User: The target is an HTH marR-type domain-containing protein.

Target sequence: MAGRSSRYWLQHLDRLIDGGFDRMLEGRGLTRRHWQIVHSLNQEPLSVQDLETRVAPFLADDVSDLAPDIDELRERGWVVSRTDGRLALTDKGESVHDELWQEVQDHRARVTQDISAEEYQATVDVLSRMAGNEERR

Starting minibinder: SMFLLKIIKLLRKIESNEKIFARMFPDEKDRKKFGKILEKFEKAKTEKDVDDAIKELKELFEKNGIDADKFFEFYFSEELL

The predicted pose of the binder on its target:
């Protein structure tokens, strides 16, 4: 551990955090895309088009629509089409969302285990200042 | 600031995906305005500059039927994962 740079630790931690949630989802037979759809509909009912707009920043360039993922969530009984044409979570879908959201919070808590709020805030402040120094170059 | 960098990253992602960008903003004038708003974020020097650009961005989103607050809330919550 001694002698490793801040760049090493930043890259390593980023990889661990990014992959941890995806691995949890995979263990449940779910993709990040399923989560994003469920989380979006937890905010509010959405048309397919509006749902695709909400998720758009996270879609790969070659992904054209969410229809297969939506159909799978319908088959599981988590998503339903309302009479107004918007998609919504069923009661089962909302329960699944809340369970997954708790897993997100538990994962984040494990990352900061034995790290005080003061230490965490100081780390964020230092990283933010380092980023600011690079932006001004 | 961290917020400013995240908003710039988001807007660049939207603009670079031509299919999604055209769907979000069907009117070419709105796509051009989006580009100008992005430039305002990139050139922002004060908190007022950022606040003004945010206001313009929200107005553009709402004009095109996009709930800006929920859109950004979703994006930032996903960035934490």
């Amino acid at each position: 551990m001694a002698g490793r740079s801040s760049r090493y630790w930043l890259q390593h931690l980023d990889r661990l955090i990014d992959g941890g949630f995806d691995r949890m989802l995979e263990g449940r037979g779910l993709t990040r895309r399923h989560w994003q759809i469920v989380h979006s509909l937890n905010q509010e009912p959405l048309s397919v088009q509006d749902l695709e707009t909400r998720v758009a920043p996270f879609l790969a360039d070659d992904v054209s629509d969410l229809a297969p993922d939506i159909d799978e969530l319908r088959e599981r009984g988590w998503v339903v089409s309302r009479t107004d044409g918007r998609l919504a979570l069923t009661d089962k879908g909302e329960s699944v969302h809340d369970e997954l959201w708790q897993e997100v919070q538990d994962h984040r808590a494990r990352v900061t285990q034995d790290i005080s709020a003061e230490e965490y805030q100081a780390t964020v402040d230092v990283l933010s200042r380092m980023a600011g120094n690079e932006e001004r170059r | 600031s961290m917020f400013l960098l995240k908003i710039i990253k988001l807007l660049r992602k939207i603009e670079s995906n031509e299919k999604i960008f055209a769907r979000m903003f069907p009117d070419e004038k709105d796509r051009k305005k989006f580009g100008k708003i992005l430039e305002k974020f990139e050139k922002a020097k004060t908190e007022k500059d950022v606040d003004d650009a945010i206001k313009e961005l929200k107005e553009l989103f709402e004009k095109n039927g996009i709930d800006a607050d929920k859109f950004f809330e979703f994006y930032f919550s996903e960035e934490l994962l």

Advisor: All structures and binding effects here are computed estimates that experiments would have to confirm.

User: Binder Lys19 grazes target Ser64, while binder Phe74 nestles among target Gln36, His39, Ser40, Arg54, Val55 and Phe58. Is the K19R/F74G variant a downgrade from the start?

Advisor: Yes, a large predicted downgrade, with no reliable binding pose. Glycine removes a ring that touched many target residues, probably the costlier change.

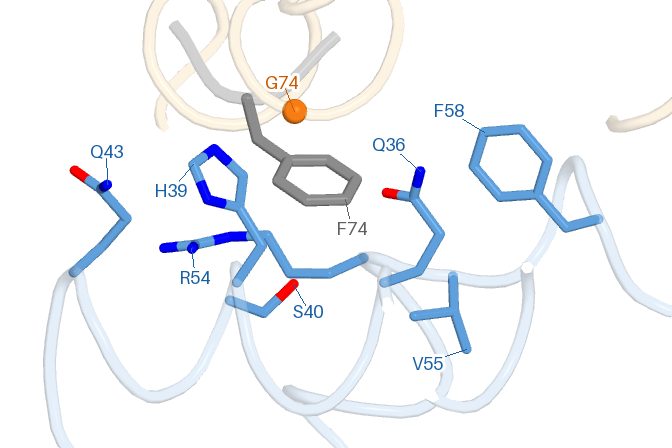
F74G near target Gln36, His39 and Phe58, with the old side chain gray, the new orange and target residues blue. Each close-up shows one of several predicted models, with close polar atoms joined by dashes; a bond that most other predictions lack is treated as absent in the text.

User: Binder Glu73 brushes target Gln43, and binder Leu81 rests against target Phe21, Trp35 and Val104. Does E73R/F74I/L81P, which also replaces that ring, favour binding or disfavour it?

Advisor: The prediction strongly disfavours it and yields no convincing complex. Isoleucine may lack the ring's reach, though the other mutations could contribute.

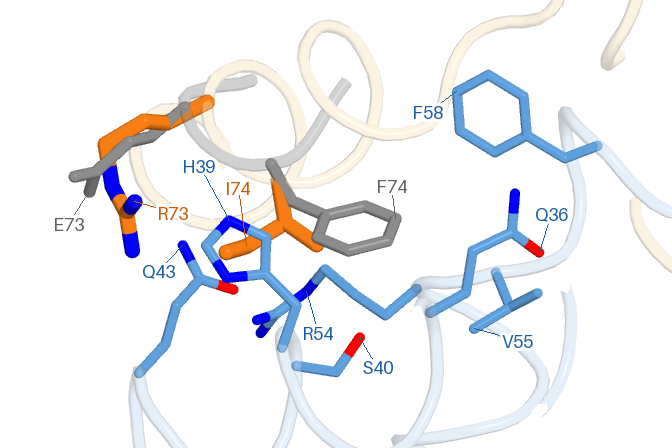
F74I and E73R overlaid on the earlier pose, near target His39, Gln43 and Phe58.

User: Binder Ser1 has no stable contact, Leu10 meets target Pro57, and Glu73 skims target Gln43. Does S1M/L10Y/E73R leave binding better or worse?

Advisor: Far worse, as modelled, with no dependable placement. Tyrosine might crowd the target's Pro57 loop, but that is conjecture.

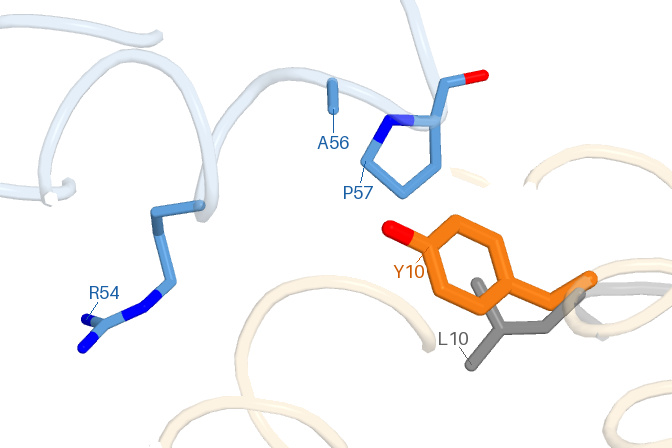
L10Y overlaid on the earlier pose, beside target Ala56 and Pro57.

User: Binder Glu78 hydrogen-bonds to target Trp35 and Gln36 and touches Phe58, whereas binder Glu73 is peripheral. Evaluate E73H/E78V: better, worse or equivalent?

Advisor: A worse binder, by prediction. His73 still grazes target Gln43, and Val78 lies against target Trp35, His39 and Phe58 without hydrogen bonds. The binder's tail rearranges, with Leu80 replacing Leu81 at target Phe21. Position 78 may prefer a longer, polar side chain.

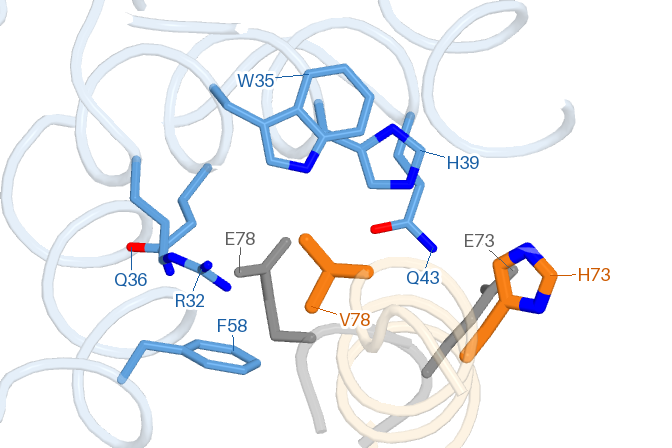
E78V and E73H with target Trp35, Gln36, Gln43 and Phe58.

User: Binder Leu5, Leu10 and Leu80 contact target Glu135, Pro57 and Arg108, respectively. True or false: L5F/L10V/L80F changes binding very little.

Advisor: False; predicted binding deteriorates sharply, and no clear pose emerges. The added rings may be too bulky, but no mutation can be singled out.

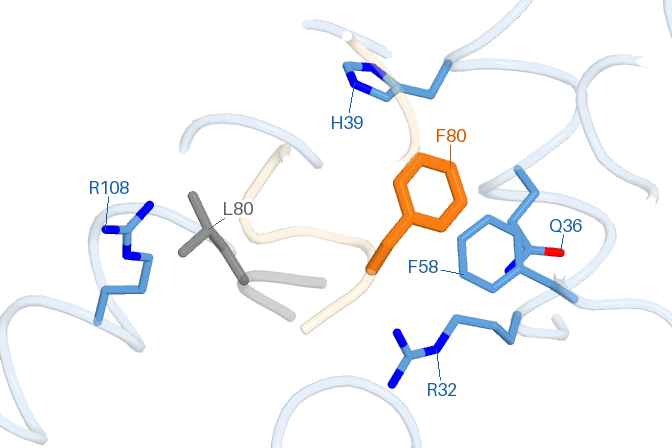
L80F overlaid on the earlier pose, near target His39, Phe58 and Arg108.

User: Binder Arg12 and Ser16 make no lasting target contact. Would ordering R12K/S16K give me a better binder?

Advisor: Yes, a better one is expected, making this the best design so far. Lys12 stays unengaged, while Lys16 forms a salt bridge with target Asp61, a plausible source of the gain. Nearby, binder Asn17 gains a hydrogen bond to target Val63's backbone, and binder Lys13 loses one to target Pro57's.

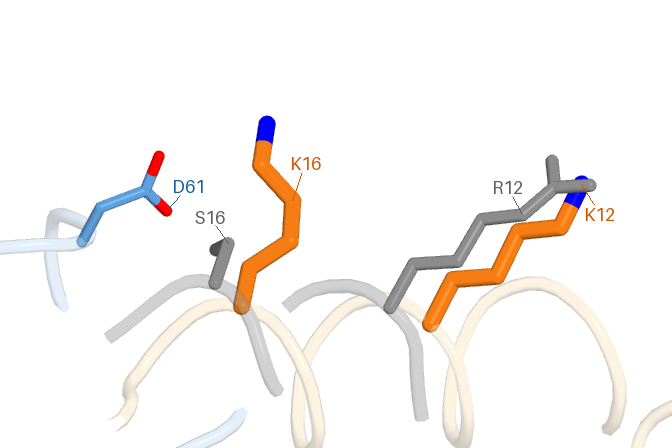
S16K and R12K with target Asp61.

User: In that design, binder Tyr75 leans on target Pro57 and Phe58, Glu79 skims target Phe58, and Leu81 meets target Phe21, Trp35 and Val104. Is adding Y75M/E79Q/L81V a downgrade?

Advisor: No, a predicted upgrade, and all three carry forward. Met75 and Gln79 only brush target Phe58. Val81 retains target Phe21 and Val104 and hydrogen-bonds through its backbone to target Arg32. The binder's first helix gains contacts with target Ala56, Phe58 and Leu59, so smaller side chains may let it settle closer.

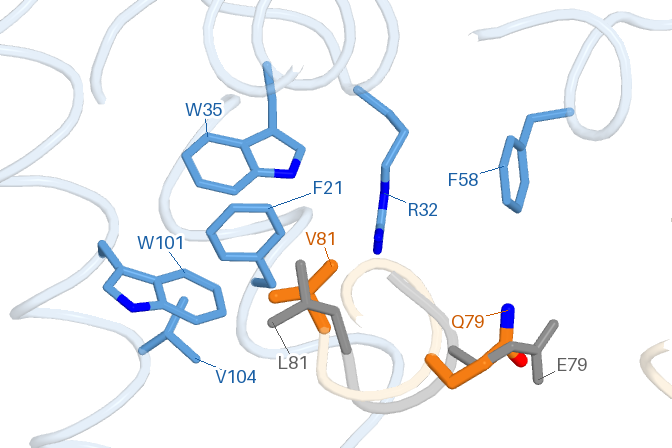
L81V and E79Q with target Phe21, Arg32, Phe58 and Val104.

User: Binder Asn17 now grazes target Leu59 and Val63, and binder Met24 contacts target Thr53. Binder Lys70 lies against target Glu44, its backbone bonding to target Gln43. Does N17M/M24I/K70Q favour binding?

Advisor: It heavily disfavours modelled binding, leaving no trustworthy pose. Branching at position 24 might fit poorly against target Thr53, but the cause is unresolved.

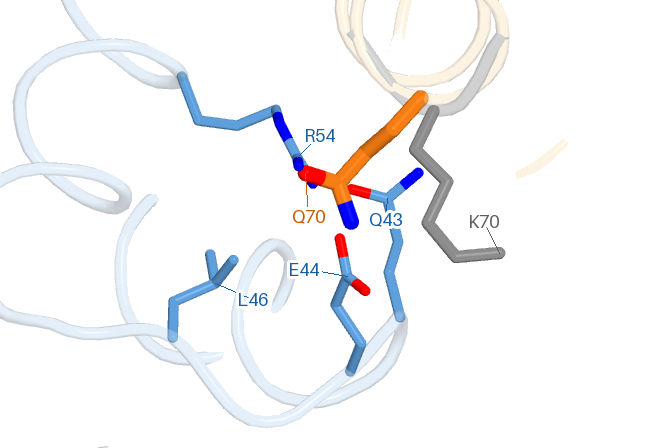
K70Q overlaid on the earlier pose, beside target Gln43 and Glu44.

User: Binder Arg23 forms a salt bridge with target Glu52 and bonds to target Gln49's backbone. Binder Phe74 keeps its broad contacts, and Leu80 now touches target Trp101. Is binding better or worse with R23N/F74A/L80I?

Advisor: Much worse, in the prediction, with no credible complex. Losing both the ring and the charge pair probably removes important anchors.

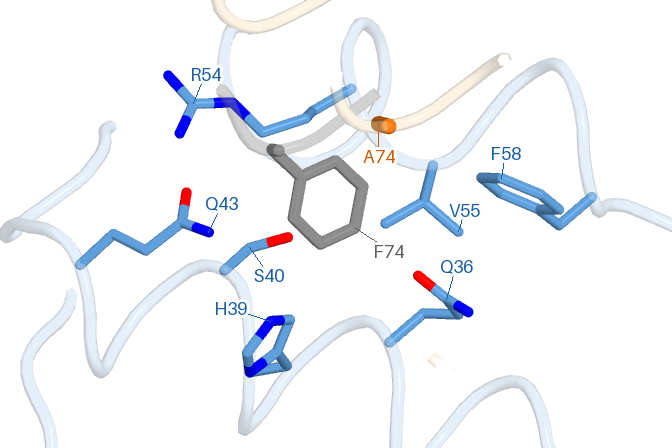
F74A among target Gln36, His39, Arg54 and Phe58.

User: Binder Asp67 sits near the like-charged target Glu44, and binder Phe71 covers target Thr53, Arg54 and Pro57. How does D67N/F71Q rate?

Advisor: Equivalent, as computed, so it is not kept. Asn67 grazes target Glu44 and Arg54, Gln71 bonds to the latter's backbone, and binder Val81 loses its hydrophobic contacts. Reduced repulsion may offset lost packing.

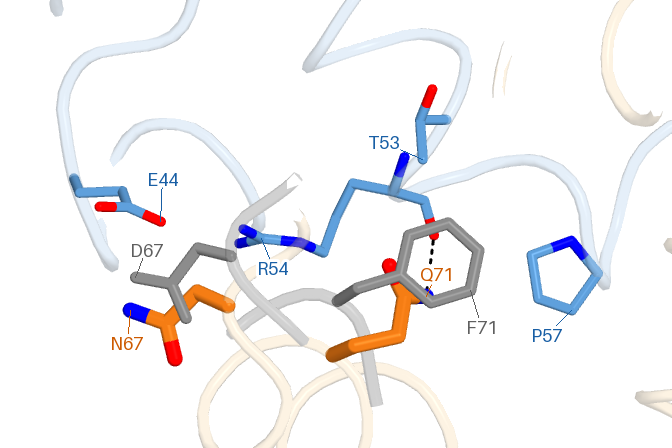
F71Q and D67N with target Glu44, Thr53, Arg54 and Pro57.

User: Binder Lys13 touches target Pro57 and bonds to target Leu59's backbone. Binder Lys70 adjoins target Gln43 and Glu44, and Met75 brushes target Phe58. True or false: K13E/K70Q/M75K changes little.

Advisor: False; computed binding falls steeply, without a settled pose. Placing lysine near target Phe58 and reversing the charge at binder position 13 could both be costly.

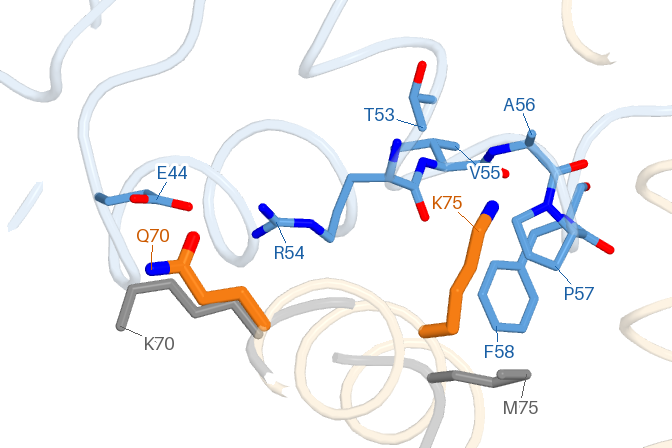
K70Q and M75K overlaid on the earlier pose, near target Glu44, Pro57 and Phe58.

User: Binder Leu10 contacts target Pro57 and Phe58, Lys70 target Gln43 and Glu44, and Val81 target Phe21, Arg32 and Val104. Would L10R/K70H/V81F give me a better binder?

Advisor: No, a far worse one is predicted, with its placement uncertain. Arginine brings charge to a nonpolar patch, and phenylalanine may overfill the tail's site.

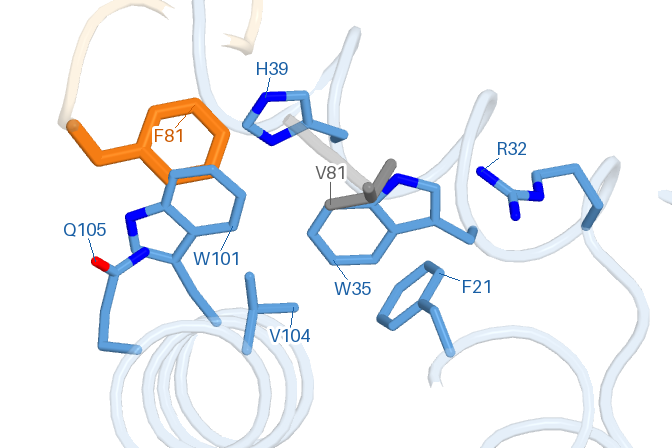
V81F overlaid on the earlier pose, near target Phe21, Trp35 and Val104.

User: Binder Asn17 and Glu73 touch the target only lightly, while Arg23 holds target Gln49 and Glu52. Should N17M/R23E/E73M count as a downgrade?

Advisor: Yes, a severe predicted downgrade, lacking a reliable pose. Glu23 would face target Glu52, plausibly turning attraction into repulsion, though the methionines may matter too.

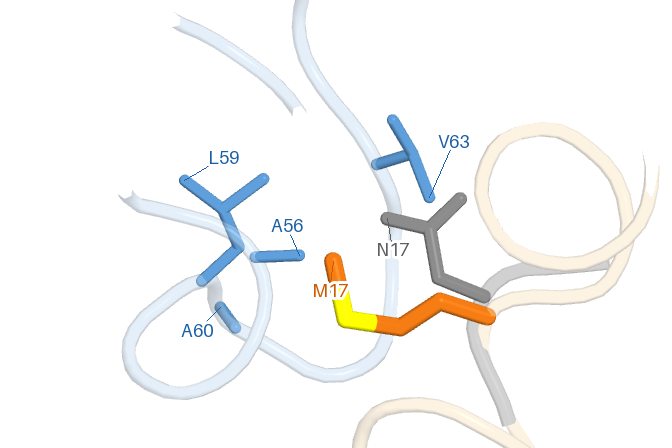
N17M overlaid on the earlier pose, beside target Leu59 and Val63.

User: Binder Ile66 and Phe71 share target Thr53, the ring also reaching target Arg54 and Pro57. Binder Ser77 hydrogen-bonds to target His39. Does I66V/F71Y/S77E favour binding or disfavour it?

Advisor: Neither, the prediction suggests, so the best design so far stands. Val66 hardly reaches target Thr53, but Tyr71 bonds to its backbone. Glu77 keeps the hydrogen bond and meets target Trp101. Small gains and losses may cancel.

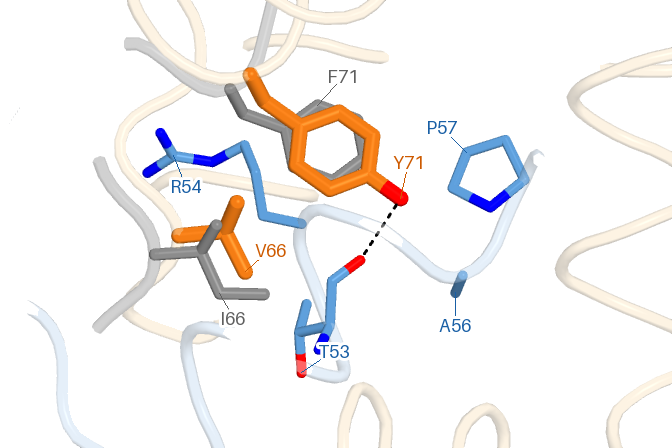
F71Y and I66V with target Thr53, Arg54 and Pro57.

User: Binder Lys13 engages target Pro57 and Leu59, and Arg23 target Gln49 and Glu52. Does K13W/R23Q leave binding better or worse?

Advisor: Far worse, as modelled, with no well-defined complex. Glutamine cannot preserve the salt bridge, and tryptophan may crowd the target loop.

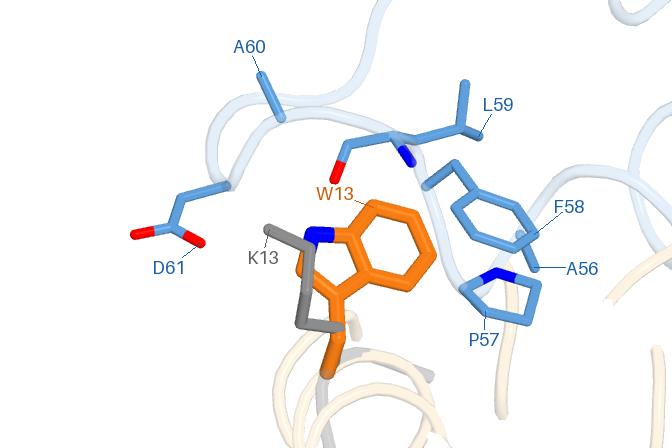
K13W overlaid on the earlier pose, near target Pro57, Leu59 and Asp61.

User: Binder Leu10 rests on target Pro57 and Phe58, Phe74 among target Gln36, His39 and their neighbours, and Leu80 on target Trp101. Evaluate L10P/F74T/L80M.

Advisor: A much worse binder, by prediction. The pose shifts: Pro10 retains only target Pro57, Thr74 only target Arg54, and Met80 moves onto target Gln36, His39 and Phe58. Proline probably strains the first helix, while threonine seems too small to replace the ring.

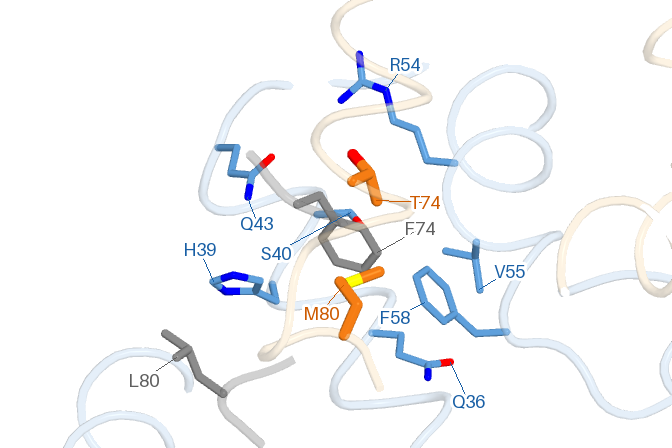
F74T and L80M with target Gln36, His39, Arg54 and Phe58.

User: Binder Leu10 has those same partners, Lys16 now just grazes target Asp61, and Glu78 bonds to target Trp35 and Gln36. Would ordering L10N/K16L/E78Q give me a better binder?

Advisor: Yes, a better one is predicted, and these mutations are kept. Asn10 preserves leucine's contacts, Leu16 rests against target Asp61, and Gln78 still touches target Phe58 but loses the hydrogen bonds. Binder Ser77 gains contacts with target His39, Trp101 and Arg108, while Val81 leaves target Phe21 and Val104. This reseating may help, though the contacts do not clearly explain the gain.

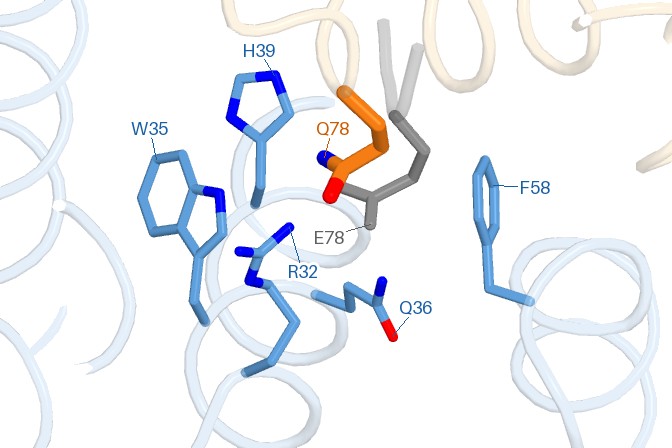
E78Q with target Trp35, Gln36 and Phe58.

User: Binder Met2 touches target Leu127, Asp67 and Lys70 neighbour target Glu44, and Lys70's backbone bonds to target Gln43. True or false: M2L/D67N/K70A changes binding very little.

Advisor: True, as computed, so it is not adopted. Leu2 keeps methionine's contact, Asn67 hydrogen-bonds to target Glu44, and Ala70 retains the backbone bond. The new bond may compensate for lysine's lost packing.

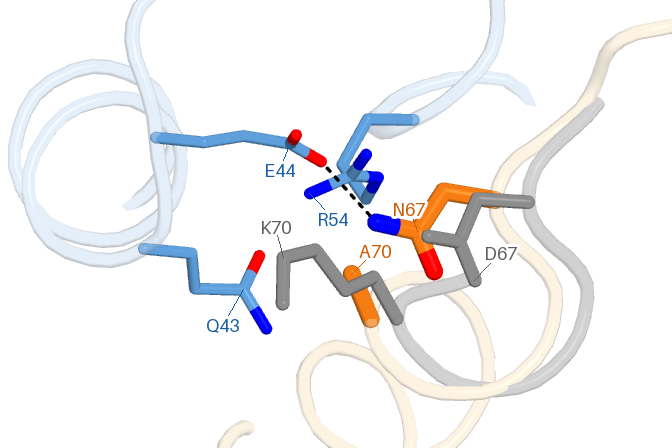
K70A and D67N with target Gln43, Glu44 and Arg54.

User: Which design is best overall, and what does this target want?

Advisor: The best carries L10N, R12K, S16L, Y75M, E78Q, E79Q and L81V, and is predicted to bind far better than the start.

Final sequence: SMFLLKIIKNLKKIELNEKIFARMFPDEKDRKKFGKILEKFEKAKTEKDVDDAIKELKELFEKNGIDADKFFEFMFSQQLV

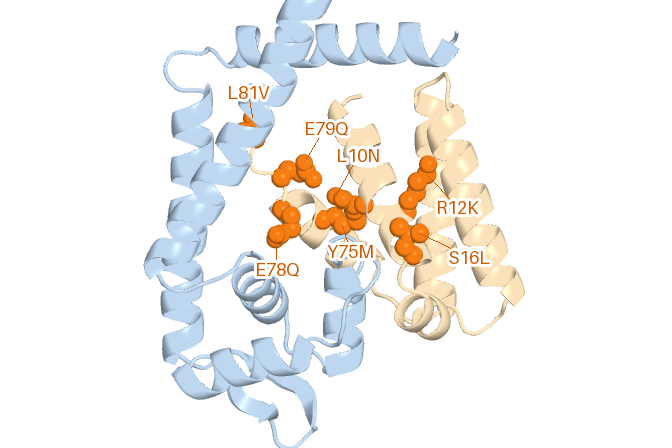
The final complex, with the target pale blue, the binder pale orange and side chains changed from the start as orange spheres.

The predictions favour an aromatic Phe74 on the binder's fifth helix, spanning target Gln36, His39, Arg54 and Phe58, and a positive Arg23 on its second, opposite target Glu52. Every variant replacing either fares far worse, although always alongside other mutations.

Around target Pro57 and Phe58, they favour close packing by binder Asn10, Lys13, Ile14, Phe71 and Met75, with a long polar residue at 78. The binder's tail suits aliphatic side chains, with Leu80 against target Ile17, Phe21 and His107, and Val81 against target Ile17, Val111 and Tyr120. Binder positions 67, 71 and 77 tolerate some change.

With less certainty about individual mutations, the predictions argue against shrinking binder position 74, acids at 13 or 23, bulky rings at 10, 13, 80 or 81, and proline in the first helix.